# An antibody Fv against a TraR/DksA family regulator

A glutamate sits at the very end of a helix in the target, a TraR/DksA family transcriptional regulator, with acidic neighbours on both sides. The binder facing it is an antibody Fv. All structures here are predicted, and every binding outcome is computed from them rather than measured.

Target sequence: MNETQIARFRARLLAELQDLESRDDAGQEGQKTVTLDQQSVGRLSRMDALQQQAMSKATAARREQMRHRIAAALARMDEDEFGYCTECGDEIPLKRLELDPTVPTCVSCASG

Starting Fv: VH: EVQLVQSGAEVKKPGESLKISCKGSGYTSTSSYIGWVRQMPGKGLEWMGIIFMGRGVTRYSPSFQGQVTISADKSISTAYLQWSSLKASDTAMYYCARPAPGNRDLGFWGQGTLVTVSS VL: DIVMTQSPDSLAVSLGERATINCKSSQSLLYSYTTLHSLAWYQQKPGQPPKLLIYWASTRASGVPDRFSGSGSGTDFTLTISSLQAEDVAVYYCQQGLSTPLTFGQGTKVEIK

Here is the predicted structure of the unmutated complex.
């Protein structure tokens, strides 16, 4: 994996981290805003928004786990170890990293 | 569970060479990242360095650069710490440790190898 | 090198009471572009290897009892044992993971009063 590819993954991880911080803030803010809009003709659309907020709050623990995984992936980049399986040391396939750059292991090691 | 199994205690004389080992036990439990930590008798913990076995990259604490060699044999999931010429001041407990999810926190530790260097 | 300083060097606490250990770093342990601090705590009982208790300053490692908690930010961190048990007699170390070389505090020995 070349430096350009690593820089693109780094930028993607940093953007995801920023998005996670914004979702925590917006989740609390959006709860108030949606409540204020309940009187409009779009009440069914507002109920969908309320369901989305509840699901987002229910996944707050998953966001914290993702934050830790992103930090670990960034740390591997700082050590020039990004893209290598932390269990067996083999290269992680690029397609696997494209789907989730936070994975620490190859497919074989992930099952165990 | 993942375990790191270290070679047995050593009693040596100054000037002798020594190579101690750290092997991941369990068929799925080999870490590609192995660090070494020294603990002198009655003292605290000192990070010596780490090897990233995937590419064979080794990083040393400046205090240990040129004093020891960290190496690995990836095919048998084993890391090594070695001295070309031991000194009495090398008497210590030596631990290997595997970083946990953050790569910088040592989540798994070997049982330790006591090295005694005396005339 | 980042210097880690623990206080006190030793601490005697009655069973069931709170034990508090402080750790100070020579520079901020905030990991770049995050809100996470690269600070870990270890417990070492006599004759045993160290055991990871806390990482990222406040996250308990798997299997660590709830009475252990970590807190702090920047350069100042604290390990708290909310209700000391007999099996908690050990030396405790903080460790920074922000930059190599990784460095440990000098240790705090916790004993039963």

Binder residues carry H: or L: for the heavy or light chain, numbered sequentially along each, while target residues have no prefix. The glutamate is Glu79, flanked by Asp78, Asp80 and Glu81. Initially the heavy chain covers this helix end and the following loop, including Thr86 and Glu87. The light chain lies along the helix from His68 to Asp78 and reaches Leu14 and Leu17. Each variant is built on the best design so far, called the parent, and compared with it.

## Around the acidic helix end

For the H:Y33R and H:F52Y variant, the predicted strength of binding shrinks. In the parent both rings rest against Glu81, and H:Phe52 also meets Glu79. Arginine would seem to suit this acidic surface, but the variant cannot be placed reliably on the target, so its contacts offer no explanation.

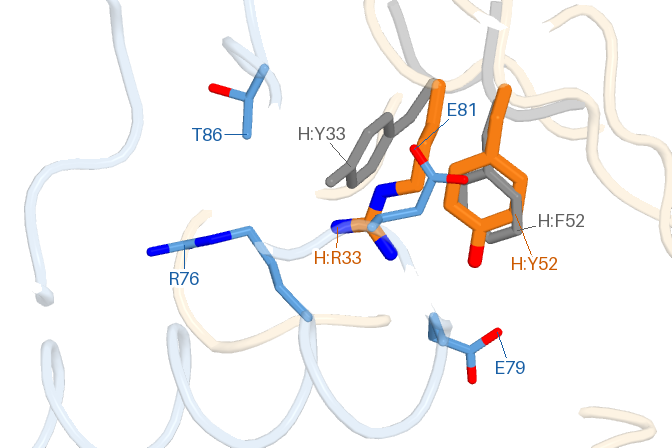
H:Y33R and H:F52Y laid onto the parent's pose near Glu79 and Glu81, with old side chains gray, new ones orange and target residues blue. The close-ups each come from a single predicted structure, whose polar contacts are dashed; the description keeps to bonds found in a majority of the models.

H:G54H with H:R59N: modelled binding deteriorates sharply versus the parent. H:Gly54 grazes Gly89, while H:Arg59 forms salt bridges with Glu79 and Asp80. The variant has no dependable pose. A shorter, neutral asparagine cannot keep those bridges, and histidine adds bulk beside the target loop, so either could contribute.

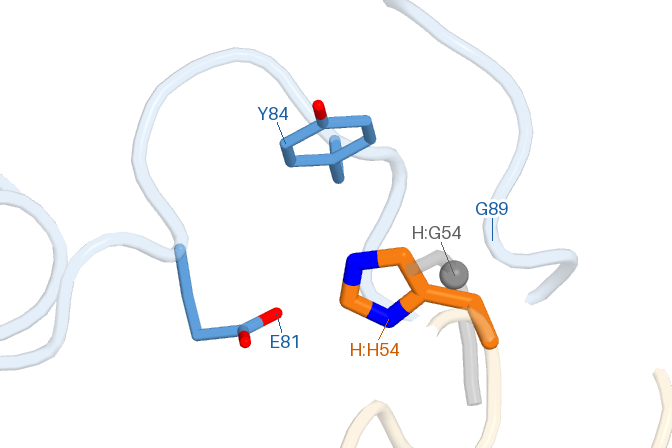
H:G54H beside Glu81, Tyr84 and Gly89.

The H:S32K and H:Y33H variant is predicted to be a far worse binder than the parent. H:Ser32 hydrogen-bonds to the backbone of Thr86, and H:Tyr33 leans on Glu81. Where their replacements sit is uncertain, though lysine may be too long for such a close approach between backbones.

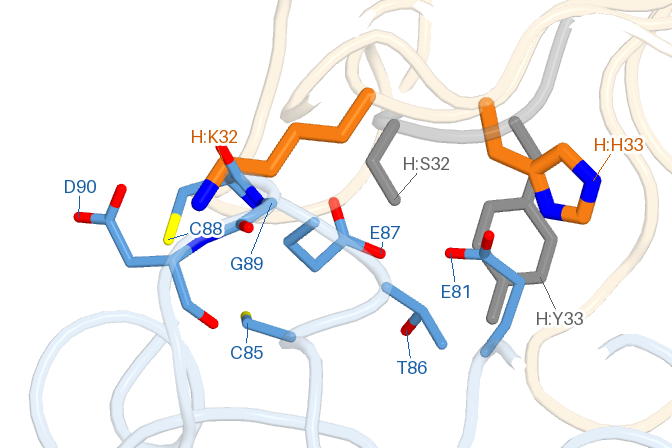
H:S32K and H:Y33H laid onto the parent's pose, with Glu81, Thr86 and Glu87.

In the H:F52Y and L:Y31L variant, the binder's computed hold on the target is much weaker. L:Tyr31, in CDR-L1, hydrogen-bonds to Asp78 and the backbone of Leu74 and Ala75, which a leucine side chain cannot do. No trustworthy arrangement emerges, and the hydroxyl added at H:52, near Glu79 and Glu81, may share the blame.

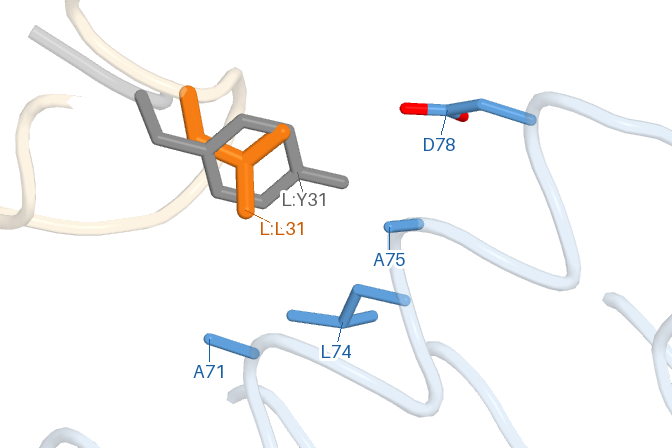
L:Y31L with Ala71, Leu74, Ala75 and Asp78.

## The helix face and the adjoining loop

It would seem that L:T59S with L:T100Y leaves predicted affinity higher. In CDR-L2, serine turns simple contact with His68 into a hydrogen bond. In CDR-L3, threonine hardly reaches Glu79, whereas the longer tyrosine lies against it and hydrogen-bonds to it. Elsewhere the heavy chain gains contacts with Ala72, Glu87 and Gly89, although H:Arg55 loses its salt bridge to Glu81. Neither substitution is tested alone, and both pass into the new parent.

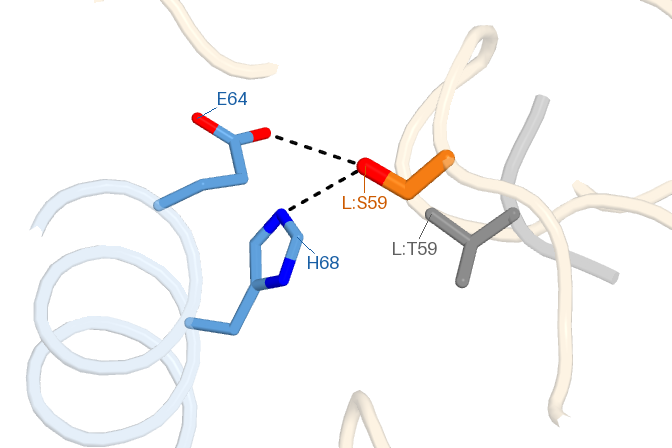
L:T59S beside Glu64 and His68.

The binder is next modified through H:F52M and L:Y31S, and its expected affinity falls steeply. The ring against Glu79 and Glu81 disappears, as does the tyrosine bonded to Ala75 and Asp78. The variant's placement is unresolved, but serine is probably too short to put its hydroxyl where tyrosine does.

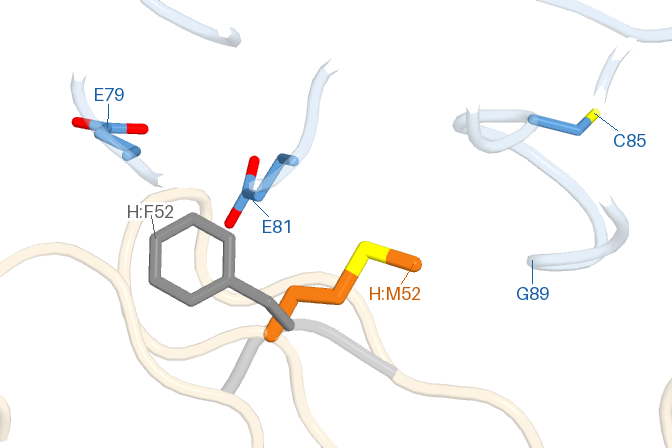
H:F52M with Glu79, Glu81, Cys85 and Gly89.

For the H:T30P and H:Y33R variant, modelled binding strength shrinks greatly. In the parent, H:Thr30 hydrogen-bonds to the Glu87 backbone and H:Tyr33 touches Glu81 and Thr86. Proline removes a hydroxyl and restricts the backbone, which could distort CDR-H1, although there is no reliable complex to confirm this.

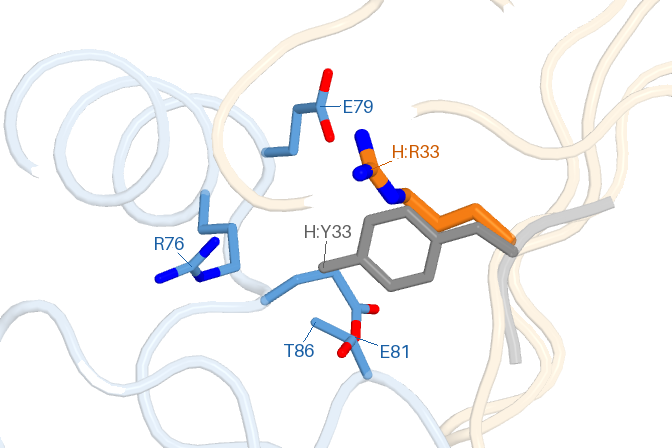
H:Y33R laid onto the parent's pose among Arg76, Glu79, Glu81 and Thr86.

H:S32L, H:N103D, L:L36P and L:Y55E: predicted binding deteriorates severely. In the parent, H:Ser32 bonds to the backbone of Cys85 and Thr86, H:Asn103 rests on Ala72 and Ala75, L:Leu36 skims Arg67 and Ala71, and L:Tyr55 meets His68. The variant finds no convincing position. Adding carboxylates against an acidic site is one plausible cause, as are the leucine and proline placed in contact loops.

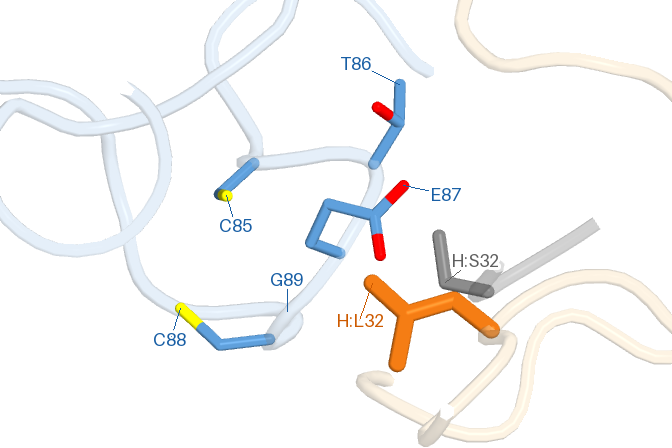
H:S32L beside the target loop from Cys85 to Gly89.

The L:Y55T and L:S59L variant is computed to be a worse binder than the parent. Threonine at framework position L:55 gives up the tyrosine's contact with His68, and L:Leu59 touches that histidine without the serine's hydrogen bond. L:Leu36 gains contact with Arg67, but H:Asn103 leaves Ala72 and Ala75. The new packing apparently fails to repay these losses along the helix.

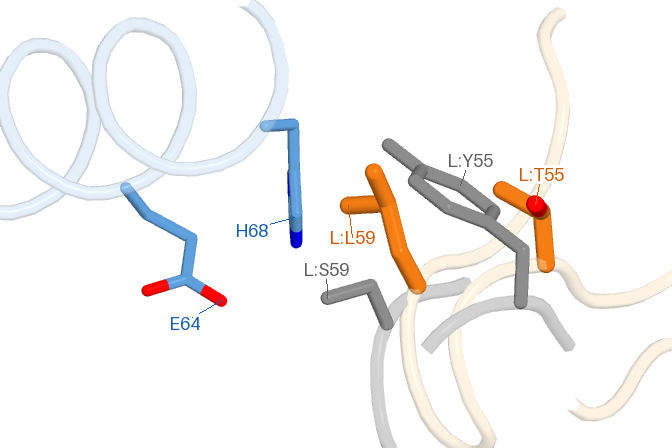
L:S59L and L:Y55T near Glu64 and His68.

## The carboxylate cluster and its flanks

In the variant carrying H:S32N, H:Y33R, H:M53R and L:S32K, the predicted hold on the target is stronger. H:Asn32 keeps the backbone pairing with Thr86, extends it to Glu87 and hydrogen-bonds to Glu81. H:Arg33 still lies against Glu81 and adds a salt bridge to Glu79. H:Arg53 and L:Lys32, replacing residues without stable contacts, only brush Glu87 and Asp78 respectively. H:Arg55 regains its bridge to Glu81, while H:Ser29 and H:Lys74 lose contacts with the target loop.

All four substitutions carry forward. Better charge complementarity is a reasonable inference, but none earns individual credit. H:Y33R also appears in two earlier losing variants, so its value may depend on its neighbours.

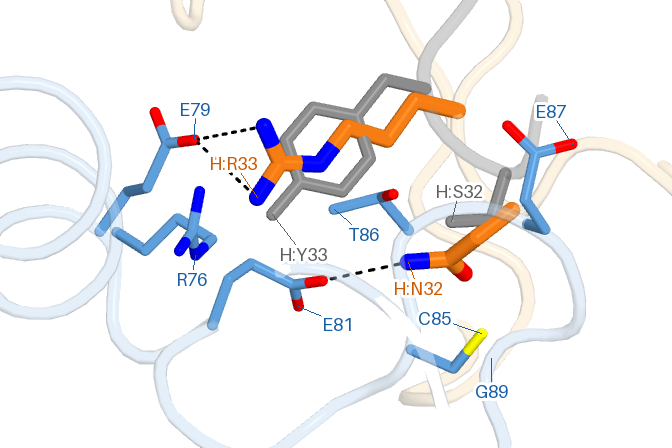
H:S32N and H:Y33R with Glu79, Glu81, Thr86 and Glu87.

It would seem that H:R104K with L:Y55H leaves modelled affinity lower. In CDR-H3, lysine still touches Glu79 but loses the arginine's salt bridge, perhaps for lack of reach. L:His55 drops the tyrosine's faint contact with His68, and the bond from L:Ser59 to His68 also goes. A new contact between H:Pro101 and target Pro104 does not appear to compensate.

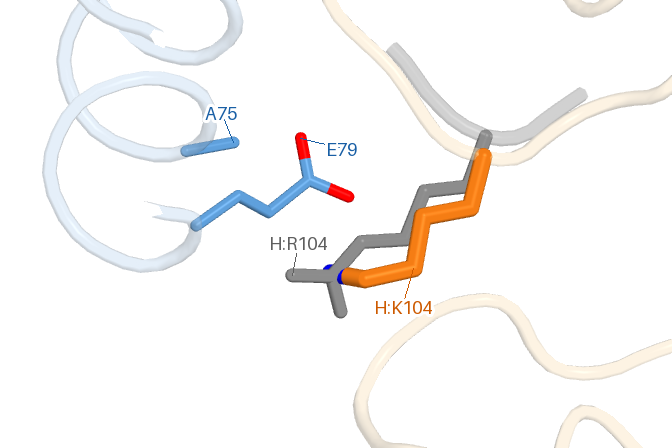
H:R104K beside Ala75 and Glu79.

With H:T30R and H:R55K, the binder's computed affinity falls a long way. H:Arg55, in CDR-H2, bridges to Glu81 and hydrogen-bonds to the backbone of Glu79 and Asp80, whereas lysine merely rests on Asp80 and Tyr84. H:Arg30 touches Cys88 without the threonine's backbone bond, and H:Asn32 loses its bonds to Glu81 and Thr86. Positive charge alone seems insufficient: at H:55, the broad guanidinium group probably sustains a network that an amine cannot.

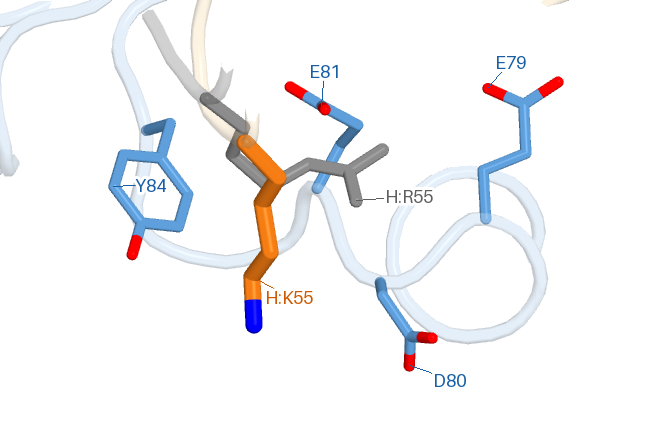
H:R55K with Glu79, Asp80, Glu81 and Tyr84.

For the H:R59Q and L:Y31N variant, expected binding strength shrinks drastically, and the pose becomes uncertain. H:Arg59 has only a marginal contact with Glu79 in this parent. L:Tyr31 lies across Ala71, Leu74 and Ala75 and bonds to both the helix backbone and Asp78, so its loss is the likelier cause.

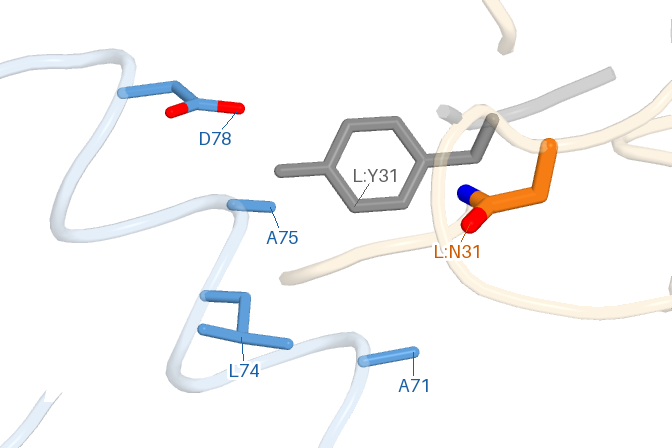
L:Y31N against Ala71, Leu74, Ala75 and Asp78.

H:F52Y with H:G54Y: predicted binding deteriorates greatly versus the parent. H:Tyr52 trades packing against Glu79 and Glu81 for a hydrogen bond to Glu79, and H:Tyr54 covers Tyr84 and Gly89 where glycine made almost no contact. New salt bridges form nearby, yet H:Asn32 loses its backbone pairing with Thr86 and Glu87. The added bulk may push CDR-H1 out of register, at a cost exceeding the gains.

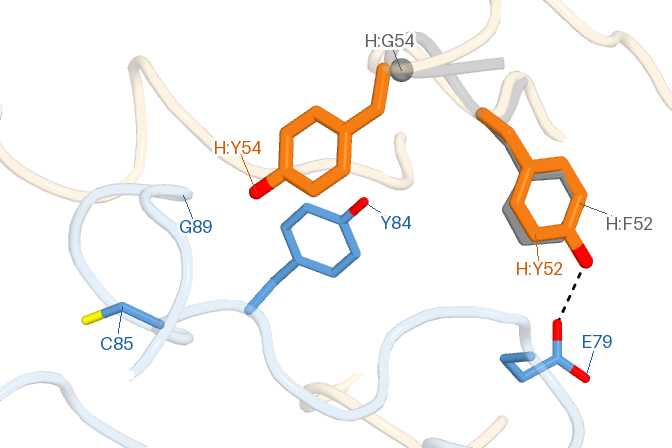
H:F52Y and H:G54Y near Glu79, Tyr84 and Gly89, with the parent laid onto the variant's pose.

## The CDR3 loops and their surroundings

The H:T28G and L:L102R variant is modelled as a better binder than the parent. Neither original residue holds a lasting contact with the target. L:Arg102 now forms a salt bridge from CDR-L3 to Glu79, while H:Gly28 just grazes Glu87. CDR-H3 gains contacts too, including a hydrogen bond from the H:Gly102 backbone to Thr86, although H:Phe52 leaves Glu79. The bridge is an appealing explanation, but glycine may also help the loops settle. Both substitutions are kept.

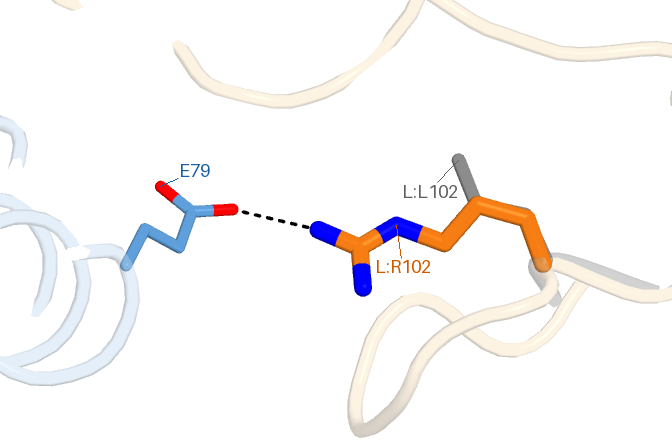
L:L102R beside Glu79.

In the H:G102S and L:L36I variant, the predicted hold on the target is far weaker. H:Ser102 loses the glycine's bond to Thr86 and only skims Ala72, and neighbouring H:Pro101 parts from Glu87. Isoleucine at L:36 scarcely reaches Arg67 and His68, where leucine sits snugly. CDR-H3 may need a conformation that glycine allows, and branching nearer the backbone may spoil the fit at L:36.

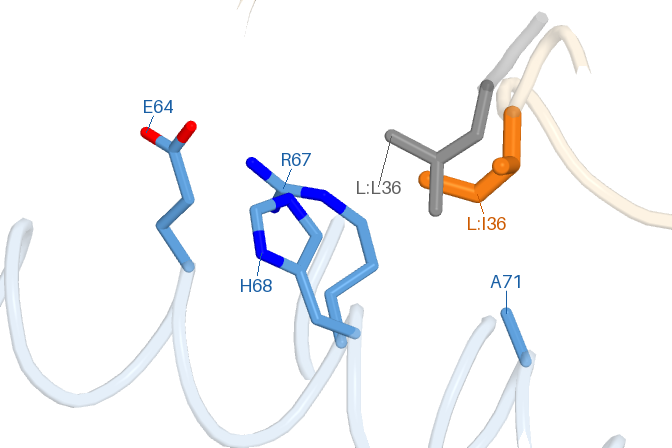
L:L36I with Glu64, Arg67, His68 and Ala71.

## The whole interface

The best design is the variant that introduces H:T28G and L:L102R, and it is predicted to bind far better than the start, with a confidently modelled interface. It also inherits H:S32N, H:Y33R, H:M53R, L:S32K, L:T59S and L:T100Y.

Final Fv: VH: EVQLVQSGAEVKKPGESLKISCKGSGYGSTSNRIGWVRQMPGKGLEWMGIIFRGRGVTRYSPSFQGQVTISADKSISTAYLQWSSLKASDTAMYYCARPAPGNRDLGFWGQGTLVTVSS VL: DIVMTQSPDSLAVSLGERATINCKSSQSLLYKYTTLHSLAWYQQKPGQPPKLLIYWASSRASGVPDRFSGSGSGTDFTLTISSLQAEDVAVYYCQQGLSYPRTFGQGTKVEIK

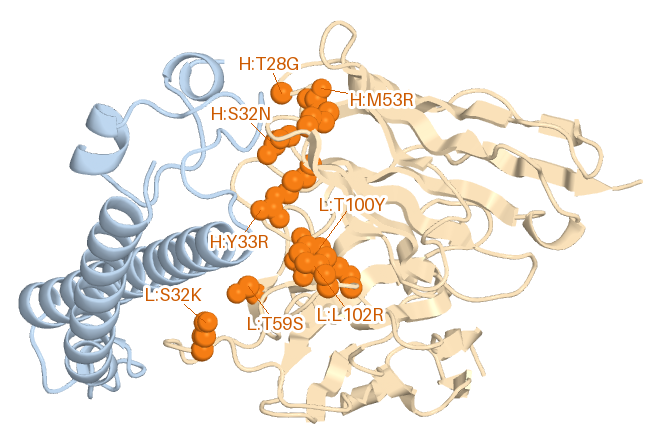
The final complex, with the target pale blue, the binder pale orange and side chains that differ from the start as orange spheres.

The predictions favor positive charges and hydrogen-bond donors around the target's acidic residues. Glu79 takes H:Arg33, L:Arg102 and L:Tyr100, while Glu81 takes H:Arg55, H:Asn32 and the ring of H:Phe52. Further salt bridges join L:Lys32 to Asp78, H:Arg98 to Glu87 and H:Lys74 to Asp90.

At Thr86 and Glu87 they favor close backbone contact, with a compact polar residue at H:32 and glycine at H:102. Along the helix they favor tyrosine at L:31, offering both ring and hydroxyl, and L:Leu36, L:Trp56 and L:Ser59 around His68.

They disfavor replacing L:Tyr31, L:Tyr55 or H:Phe52, enlarging H:Gly54, swapping lysine for arginine at H:55 or H:104, and adding prolines or acidic residues at the interface. Because every variant combines substitutions, each of these preferences remains an inference.